The target was dynein light chain from Trichinella.

Target sequence: MSDHLEKFEKSLSEKYSRNVVILCQEMPNRYVALAVHVAAKGINRELPMEKIVDRIVEACTRAKGHSHWNCIAAPRFGFDVSYAEEYMLQFKIDNHSFLLFRTKEKCGNGEEE

Starting nanobody (VHH) sequence: QVQLVETGGGLVQAGGSLRLSCAASGRTLSNYHIAWFRQAPGTEREFVALILTNGIKVYADSVKGRFVISRDNDKNMAYLQMNSLKSEDTAIYYCGAISSGSKRIILSSGGISYWGQGTQVTVSS

This is the structural model for those sequences.
Amino acid sequence: MSDHLEKFEKSLSEKYSRNVVILCQEMPNRYVALAVHVAAKGINRELPMEKIVDRIVEACTRAKGHSHWNCIAAPRFGFDVSYAEEYMLQFKIDNHSFLLFRTKEKCGNGEEE
Amino acid sequence: QVQLVETGGGLVQAGGSLRLSCAASGRTLSNYHIAWFRQAPGTEREFVALILTNGIKVYADSVKGRFVISRDNDKNMAYLQMNSLKSEDTAIYYCGAISSGSKRIILSSGGISYWGQGTQVTVSS
């Protein structure tokens, strides 16, 4: 495990007073920091998980506009995924597990599905 | 609304294999992400596997490398191939559906829109 990743995890954990673990990172640190920030703030405010996930997707969409961002959340479970390679992040904050990923551009005129 | 019926459960020896099927009616599955959950006595329903409409597959760590989720939209079916079965896999298995328009997926029983009635899988040692 990279020494830089361990320091990054520690800084995030200290900033939010939560146990932040980054399990798989295939996106720039600035997007990881954004996703963790939104998730941690939502957890601290005791928002329903549905609202936290929506806020993560909204934040990522603003930061990398017109992307098809998706967020899967589960308590206590990890994931094993096949995905578009460019932007994927798997992380945990305490007992909340998240998988954030961008799907490739959809076929057609911006219709989803 | 979509109606889901699971089949393929049964008794199997440890190390064996079993294939579960989820038949949909009322709506085409092509518009739904499909998940499998399971519930053992005295436990909460737990996530097993998910397949999105675009073919992305997600597995719980406990079944990684042993189970394979798939779908056949032409037949309006989804499947769970379970290999190298263990006694810990004994449970009622449920098929669940989530509208593909959702960008938010919560892998808990509350995050699933439609459920089947379940099929029992029993793994004997």

All structures and outcomes below were predicted computationally, and none was tested at the bench.

## Mutant 1: Gly101 and Ile105

Changing glycine 101 to asparagine and isoleucine 105 to arginine, both in the binder's CDR3, gave a large predicted loss. Gly101 had made no lasting contact, whereas Ile105 had paired its backbone with target Cys71 and Ala73 and rested against Ile72. The mutant could not be placed reliably. A charge beside that hydrophobic strand was a plausible cause, though the edits were not separated.

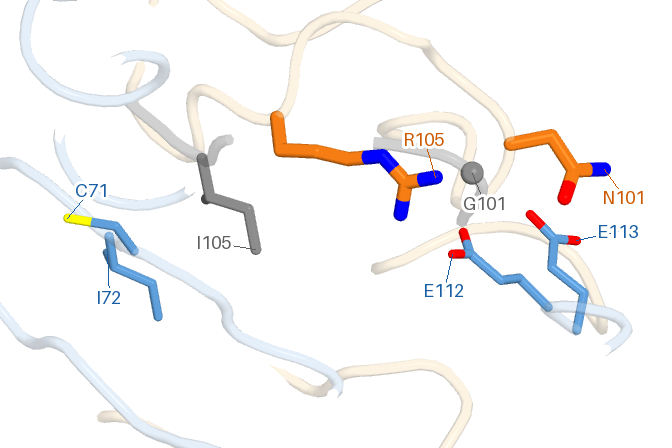
Isoleucine 105 to arginine and glycine 101 to asparagine, overlaid on the earlier pose near target Cys71 and Ile72, with old side chains gray, new ones orange and target residues blue. In every panel, a dashed line is a polar contact in that particular model; the text goes by what most predictions agree on, which may be fewer bonds.

## Mutant 2: Lys103

Lysine 103 to arginine, in CDR3, made a better predicted binder and became the baseline. Arg103 kept the backbone hydrogen bond with target Cys71, and also lay against target His68 and hydrogen-bonded to it. Its broad guanidinium group probably offered contacts that lysine's amine could not.

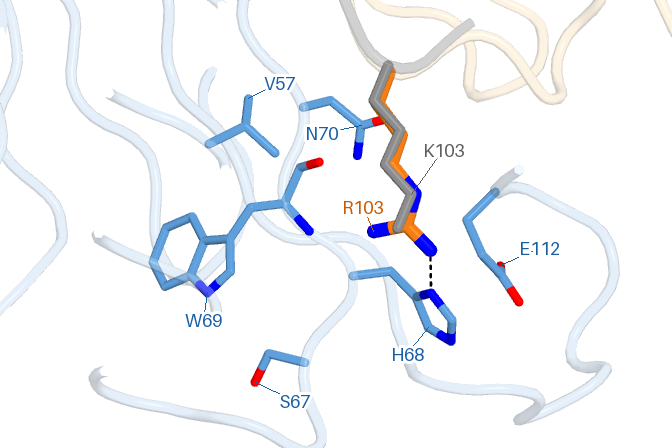
Lysine 103 to arginine, near target His68, Trp69 and Asn70.

## Mutant 3: Lys57

Predicted affinity fell with lysine 57 to tyrosine in CDR2. Tyr57 still touched target Ser82, but their backbones no longer paired, and binder Leu52 lost contact with target Ile72. The bulky ring may have nudged CDR2 out of alignment.

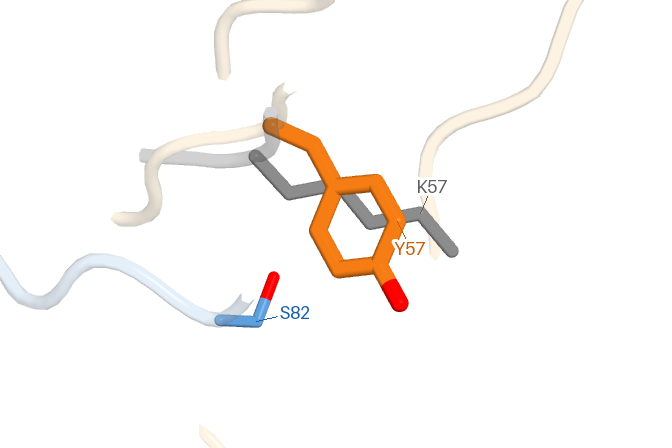
Lysine 57 to tyrosine, beside target Ser82.

## Mutant 4: Arg104

Arginine 104 to threonine, in CDR3, was a predicted gain and was carried forward. Arg104 had lain along Glu50, Val53 and Asp54 of a target helix, forming a salt bridge with Asp54. Thr104 hydrogen-bonded to that aspartate instead and nestled against target Val53 and Val57. Its hydroxyl and methyl groups seemed to match this partly polar, partly hydrophobic patch.

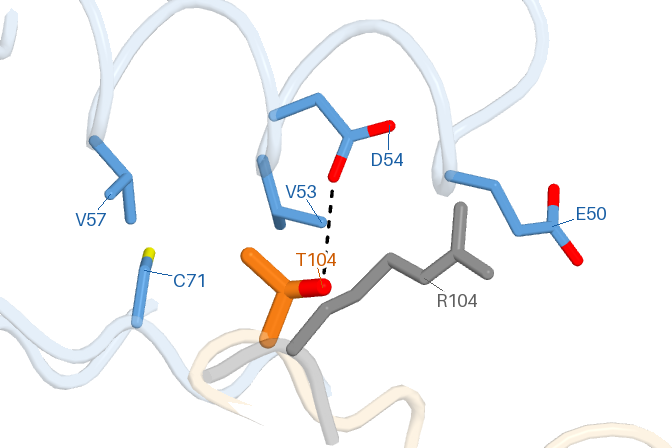
Arginine 104 to threonine, near target Val53, Asp54 and Val57.

## Mutant 5: Val58 and Thr104

Valine 58 to tryptophan in CDR2, with threonine 104 to asparagine, made a far poorer predicted binder. Val58 had leaned on target Phe79 and Thr104 on the helix, but the mutant had no dependable binding position. Either crowding by tryptophan or the loss of threonine's fit could have been responsible.

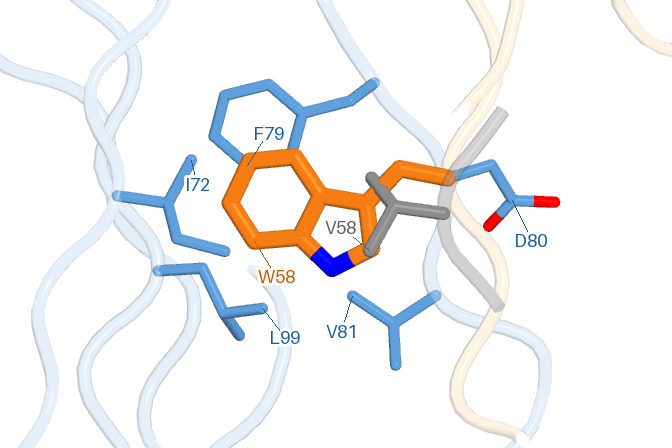
Valine 58 to tryptophan, near target Ile72, Phe79 and Leu99.

## Mutant 6: Ile106

Isoleucine 106 to arginine, in CDR3, was expected to reduce affinity sharply. Ile106 had sat among target Met49, Glu50, Val53 and Pro75, and with arginine no convincing complex emerged. Despite Glu50, this site appeared too hydrophobic for a long, charged side chain.

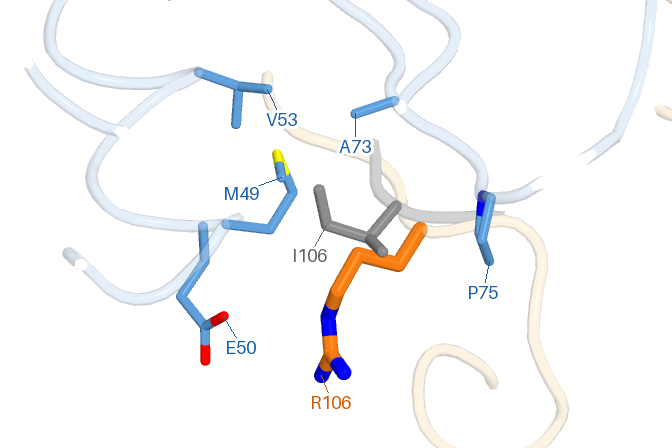
Isoleucine 106 to arginine, near target Met49, Glu50, Val53 and Pro75.

## Mutant 7: Ile105

A predicted loss followed from isoleucine 105 to tyrosine. Tyr105 retained the backbone bonds with target Cys71 and Ala73 and the packing against Ile72, so the contacts did not explain the drop.

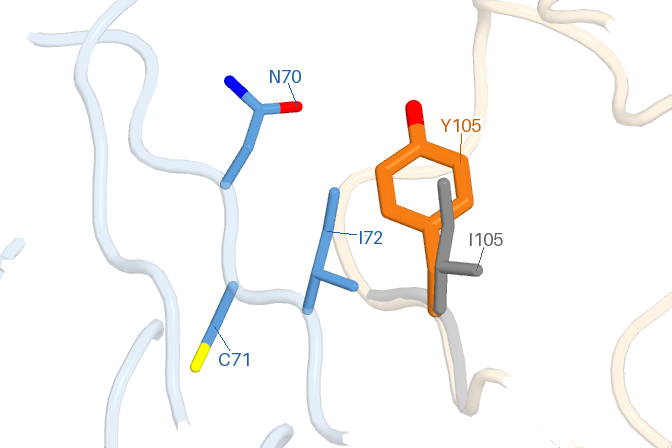
Isoleucine 105 to tyrosine, beside target Asn70, Cys71 and Ile72.

## Mutant 8: Ile56 and Leu107

With isoleucine 56 to phenylalanine in CDR2 and leucine 107 to phenylalanine in CDR3, predicted affinity fell steeply. Phe56 stayed on target Tyr83 and Phe101, but Phe107 left target Ile72, Ala73 and Ala74 for Glu50. The binder shifted, breaking the salt bridge from its Lys64 to target Asp80 and the backbone bond from its Arg103 to target Cys71. New hydrophobic contacts elsewhere apparently could not replace the strand pairing.

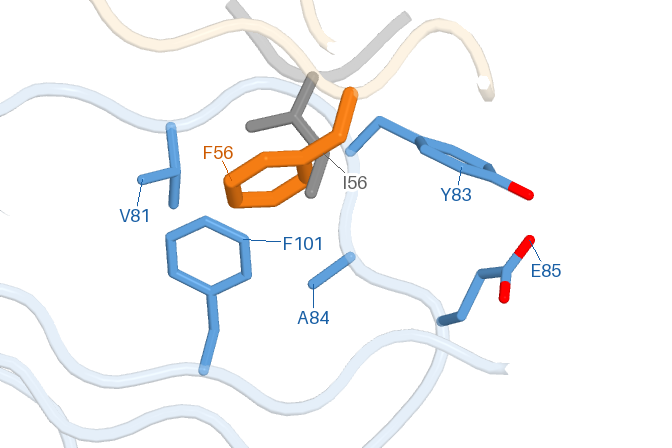
Isoleucine 56 to phenylalanine, near target Val81, Tyr83 and Phe101.

## Mutant 9: Leu52 and Lys57

Two CDR2 edits, leucine 52 to proline and lysine 57 to arginine, yielded a poorer predicted binder. Pro52 gave up leucine's contact with target Phe101 and only grazed Ile72, while Arg57 lost the hydrogen bonds to target Ser82. Either loss could have mattered.

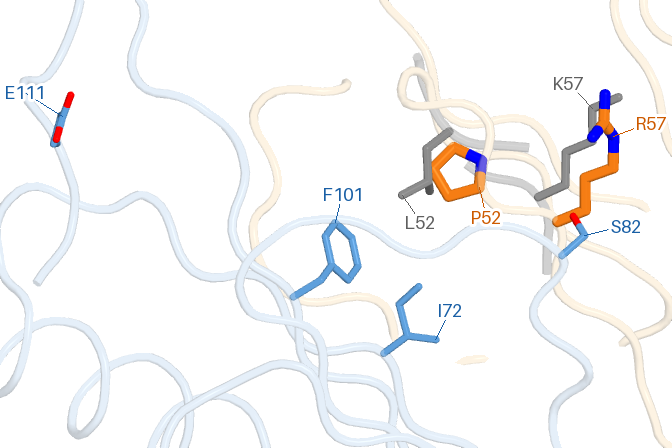
Lysine 57 to arginine and leucine 52 to proline, near target Ile72, Ser82 and Phe101.

## Mutant 10: Leu107

Leucine 107 to arginine brought a large predicted loss. Leu107 had covered target Ile72 and Ala74 while pairing its backbone with Ala73, and the mutant's placement was uncertain. Burying a charge on this nonpolar surface was probably too costly.

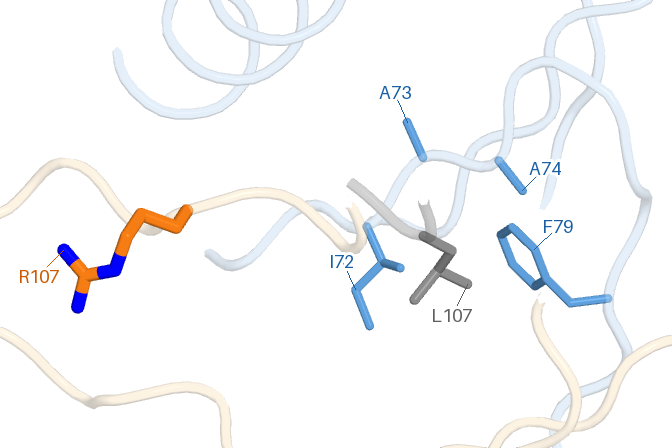
Leucine 107 to arginine, overlaid on the earlier pose near target Ile72, Ala74 and Phe79.

## Mutant 11: Thr104

On its own, threonine 104 to asparagine was expected to reduce affinity greatly. Asn104 still hydrogen-bonded to target Asp54 and touched Val53, but no longer met Val57, suggesting that threonine's nonpolar packing mattered beyond the hydrogen bond. This edit could thus have accounted for the loss in mutant 5, leaving the effect of binder Trp58 unknown.

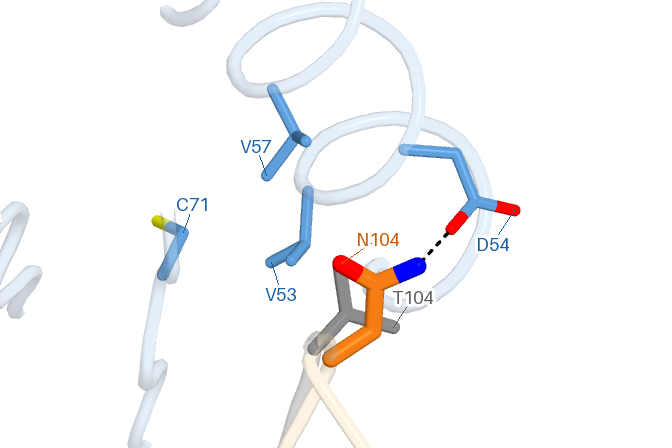
Threonine 104 to asparagine, near target Val53, Asp54 and Val57.

## Mutant 12: Ile56 and Ile106

Isoleucine 56 to leucine with isoleucine 106 to valine raised predicted affinity, and both entered the baseline. Leu56 stayed against target Tyr83 and Glu85, losing Phe101 but gaining a backbone hydrogen bond to Tyr83. The smaller Val106 kept target Met49, Glu50 and Pro75 and let go of Val53. The new bond may have helped, but neither edit was tried alone.

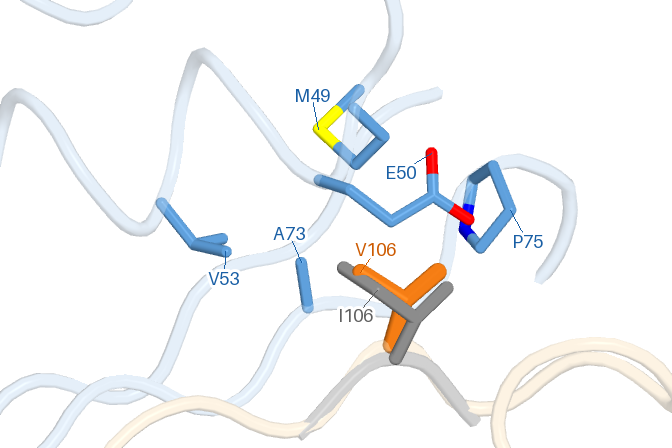
Isoleucine 106 to valine, near target Met49, Glu50, Val53 and Pro75.

## Mutant 13: Leu52 and Val106

Combining leucine 52 to valine with valine 106 to arginine gave a much poorer predicted binder. Val52 lost touch with target Ile72 and Phe101, and Arg106 left its hydrophobic site for a salt bridge with target Asp54. The binder moved, and its Ile105 and Leu107 no longer paired with target Ala73. As in mutant 6, Arg106 seemed incompatible with the original arrangement.

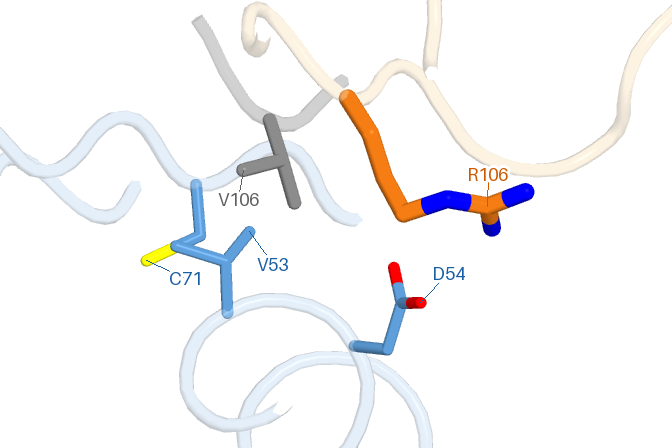
Valine 106 to arginine, with the old binder overlaid on the new pose near target Val53, Asp54 and Cys71.

## Mutant 14: Asn54

Asparagine 54 to serine, in CDR2, left predicted affinity about level and was not kept. Ser54 preserved the hydrogen bond to target Glu85 but not the backbone bond to Tyr83. Binder Leu52 and Leu56 also lost packing against target Ile72 and Tyr83, respectively, at no evident cost.

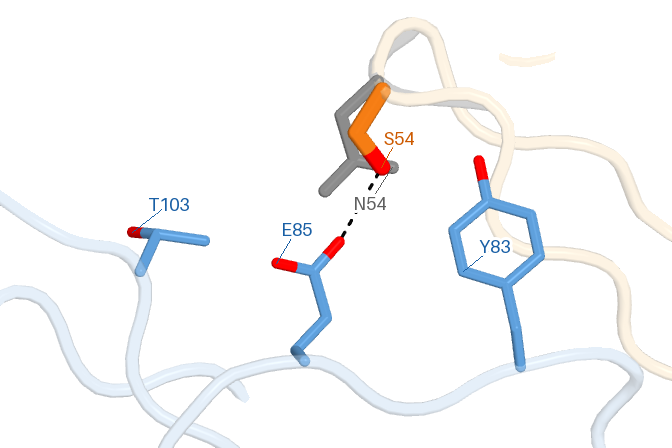
Asparagine 54 to serine, near target Tyr83 and Glu85.

## Mutant 15: Lys57 and Ile112

Lysine 57 to serine, together with isoleucine 112 to phenylalanine in CDR3, was expected to enhance affinity, and the pair joined the baseline. Ser57 kept only the backbone pairing with target Ser82, and binder residue 112 made no lasting target contact before or after. Binder Leu52 lost its contact with target Ile72. None of this explained the gain.

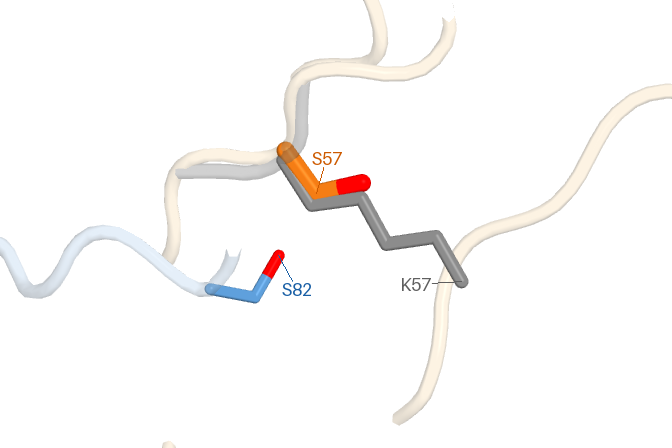
Lysine 57 to serine, beside target Ser82.

## Mutant 16: Asn54 and Arg103

Asparagine 54 to glycine plus arginine 103 to asparagine made little predicted difference, so the baseline stood. Gly54 lost the bond to target Glu85. Asn103 stayed paired with target Cys71 and traded His68 for packing against Asn70 and a hydrogen bond to the Trp69 backbone, which may have compensated.

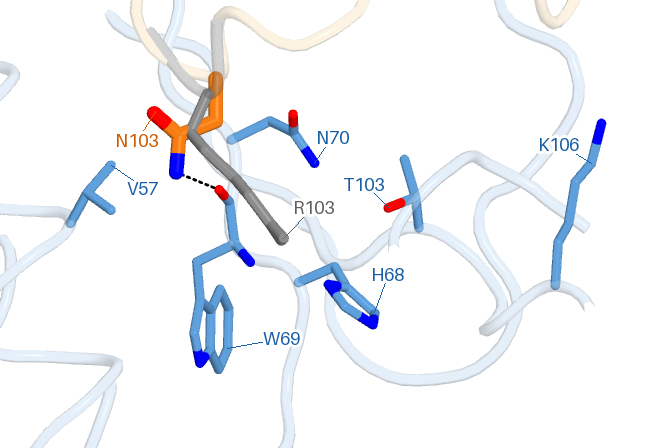
Arginine 103 to asparagine, near target His68, Trp69 and Asn70.

## Mutant 17: Asn54

On the newer baseline, asparagine 54 to serine again gave a comparable predicted binder and was not adopted. Serine's hydroxyl appeared to stand in for the amide in bonding to target Glu85, and binder Leu52 regained target Ile72.

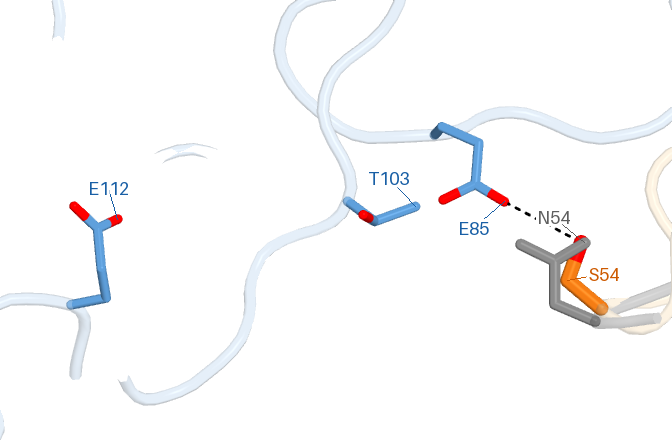
Asparagine 54 to serine, near target Glu85 and Thr103.

## Mutant 18: Ser30 and Thr104

After serine 30 to glutamine in CDR1 and threonine 104 to aspartate, predicted affinity fell a long way. Binder residue 30 had no stable target contact in either form. Asp104 lost target Val57 and put a negative charge beside Asp54, making repulsion a likely contributor.

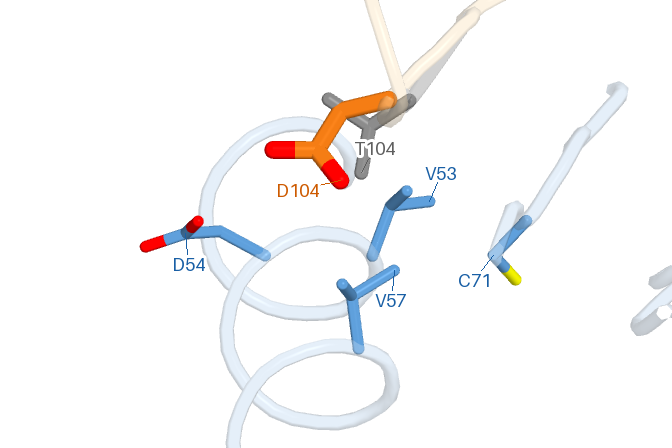
Threonine 104 to aspartate, near target Val53, Asp54 and Val57.

## Mutant 19: Thr53 and Ser100

Threonine 53 to valine in CDR2 and serine 100 to leucine in CDR3 amounted to a predicted loss. Neither original residue had consistently touched the target, and the only new contact was from Leu100 to target Asn109, so the cause was unclear.

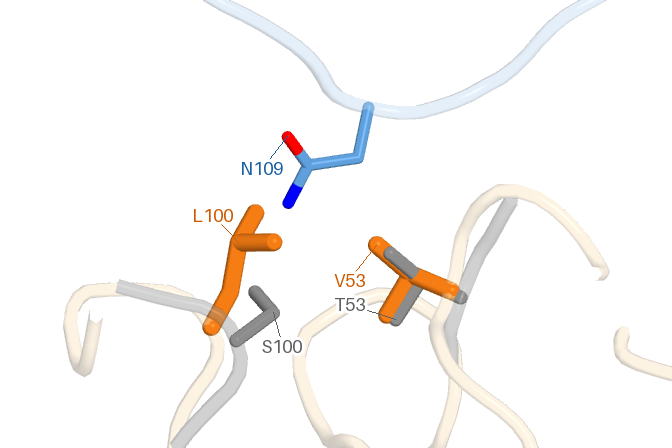
Threonine 53 to valine and serine 100 to leucine, with target Asn109.

## The final design

Mutant 15 was the best overall, a far better predicted binder than the starting nanobody, with a confidently modelled interface. Its new residues were Leu56, Ser57, Arg103, Thr104, Val106 and Phe112.

Final sequence: QVQLVETGGGLVQAGGSLRLSCAASGRTLSNYHIAWFRQAPGTEREFVALILTNGLSVYADSVKGRFVISRDNDKNMAYLQMNSLKSEDTAIYYCGAISSGSRTIVLSSGGFSYWGQGTQVTVSS

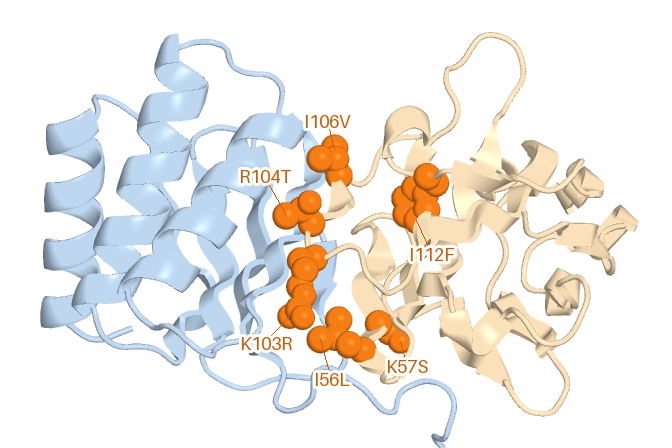
The final complex, with the target pale blue, the binder pale orange and side chains that differ from the start as orange spheres.

The predictions favored a binder that paired its backbone with two stretches of the target. CDR3 residues 103, 105 and 107 ran along target Cys71 to Ala73, while CDR2 Ser57 and Tyr59 paired with target Ser82 and Asp80. Framework Lys64 added a salt bridge to that aspartate.

Around these pairings, medium-sized aliphatic side chains were favored: binder Ile105 and Leu107 over target Ile72, Val106 against target Met49 and Pro75, Leu52 and Leu56 by target Phe101, and Val58 on target Phe79. Threonine did best at binder position 104, meeting both the helix's valines and its Asp54. Binder position 103 suited a side chain that could hydrogen-bond near target His68, position 57 accommodated a small serine, and position 54 was tolerant.

The predictions argued against arginine at binder positions 105 to 107 and asparagine or aspartate at 104. Aromatic rings at 57, 105 and 107 also fared poorly, although several of these residues were seen only alongside a second edit. Every mutant that gave up backbone pairing with the target lost predicted affinity, even when it gained a salt bridge or extra packing.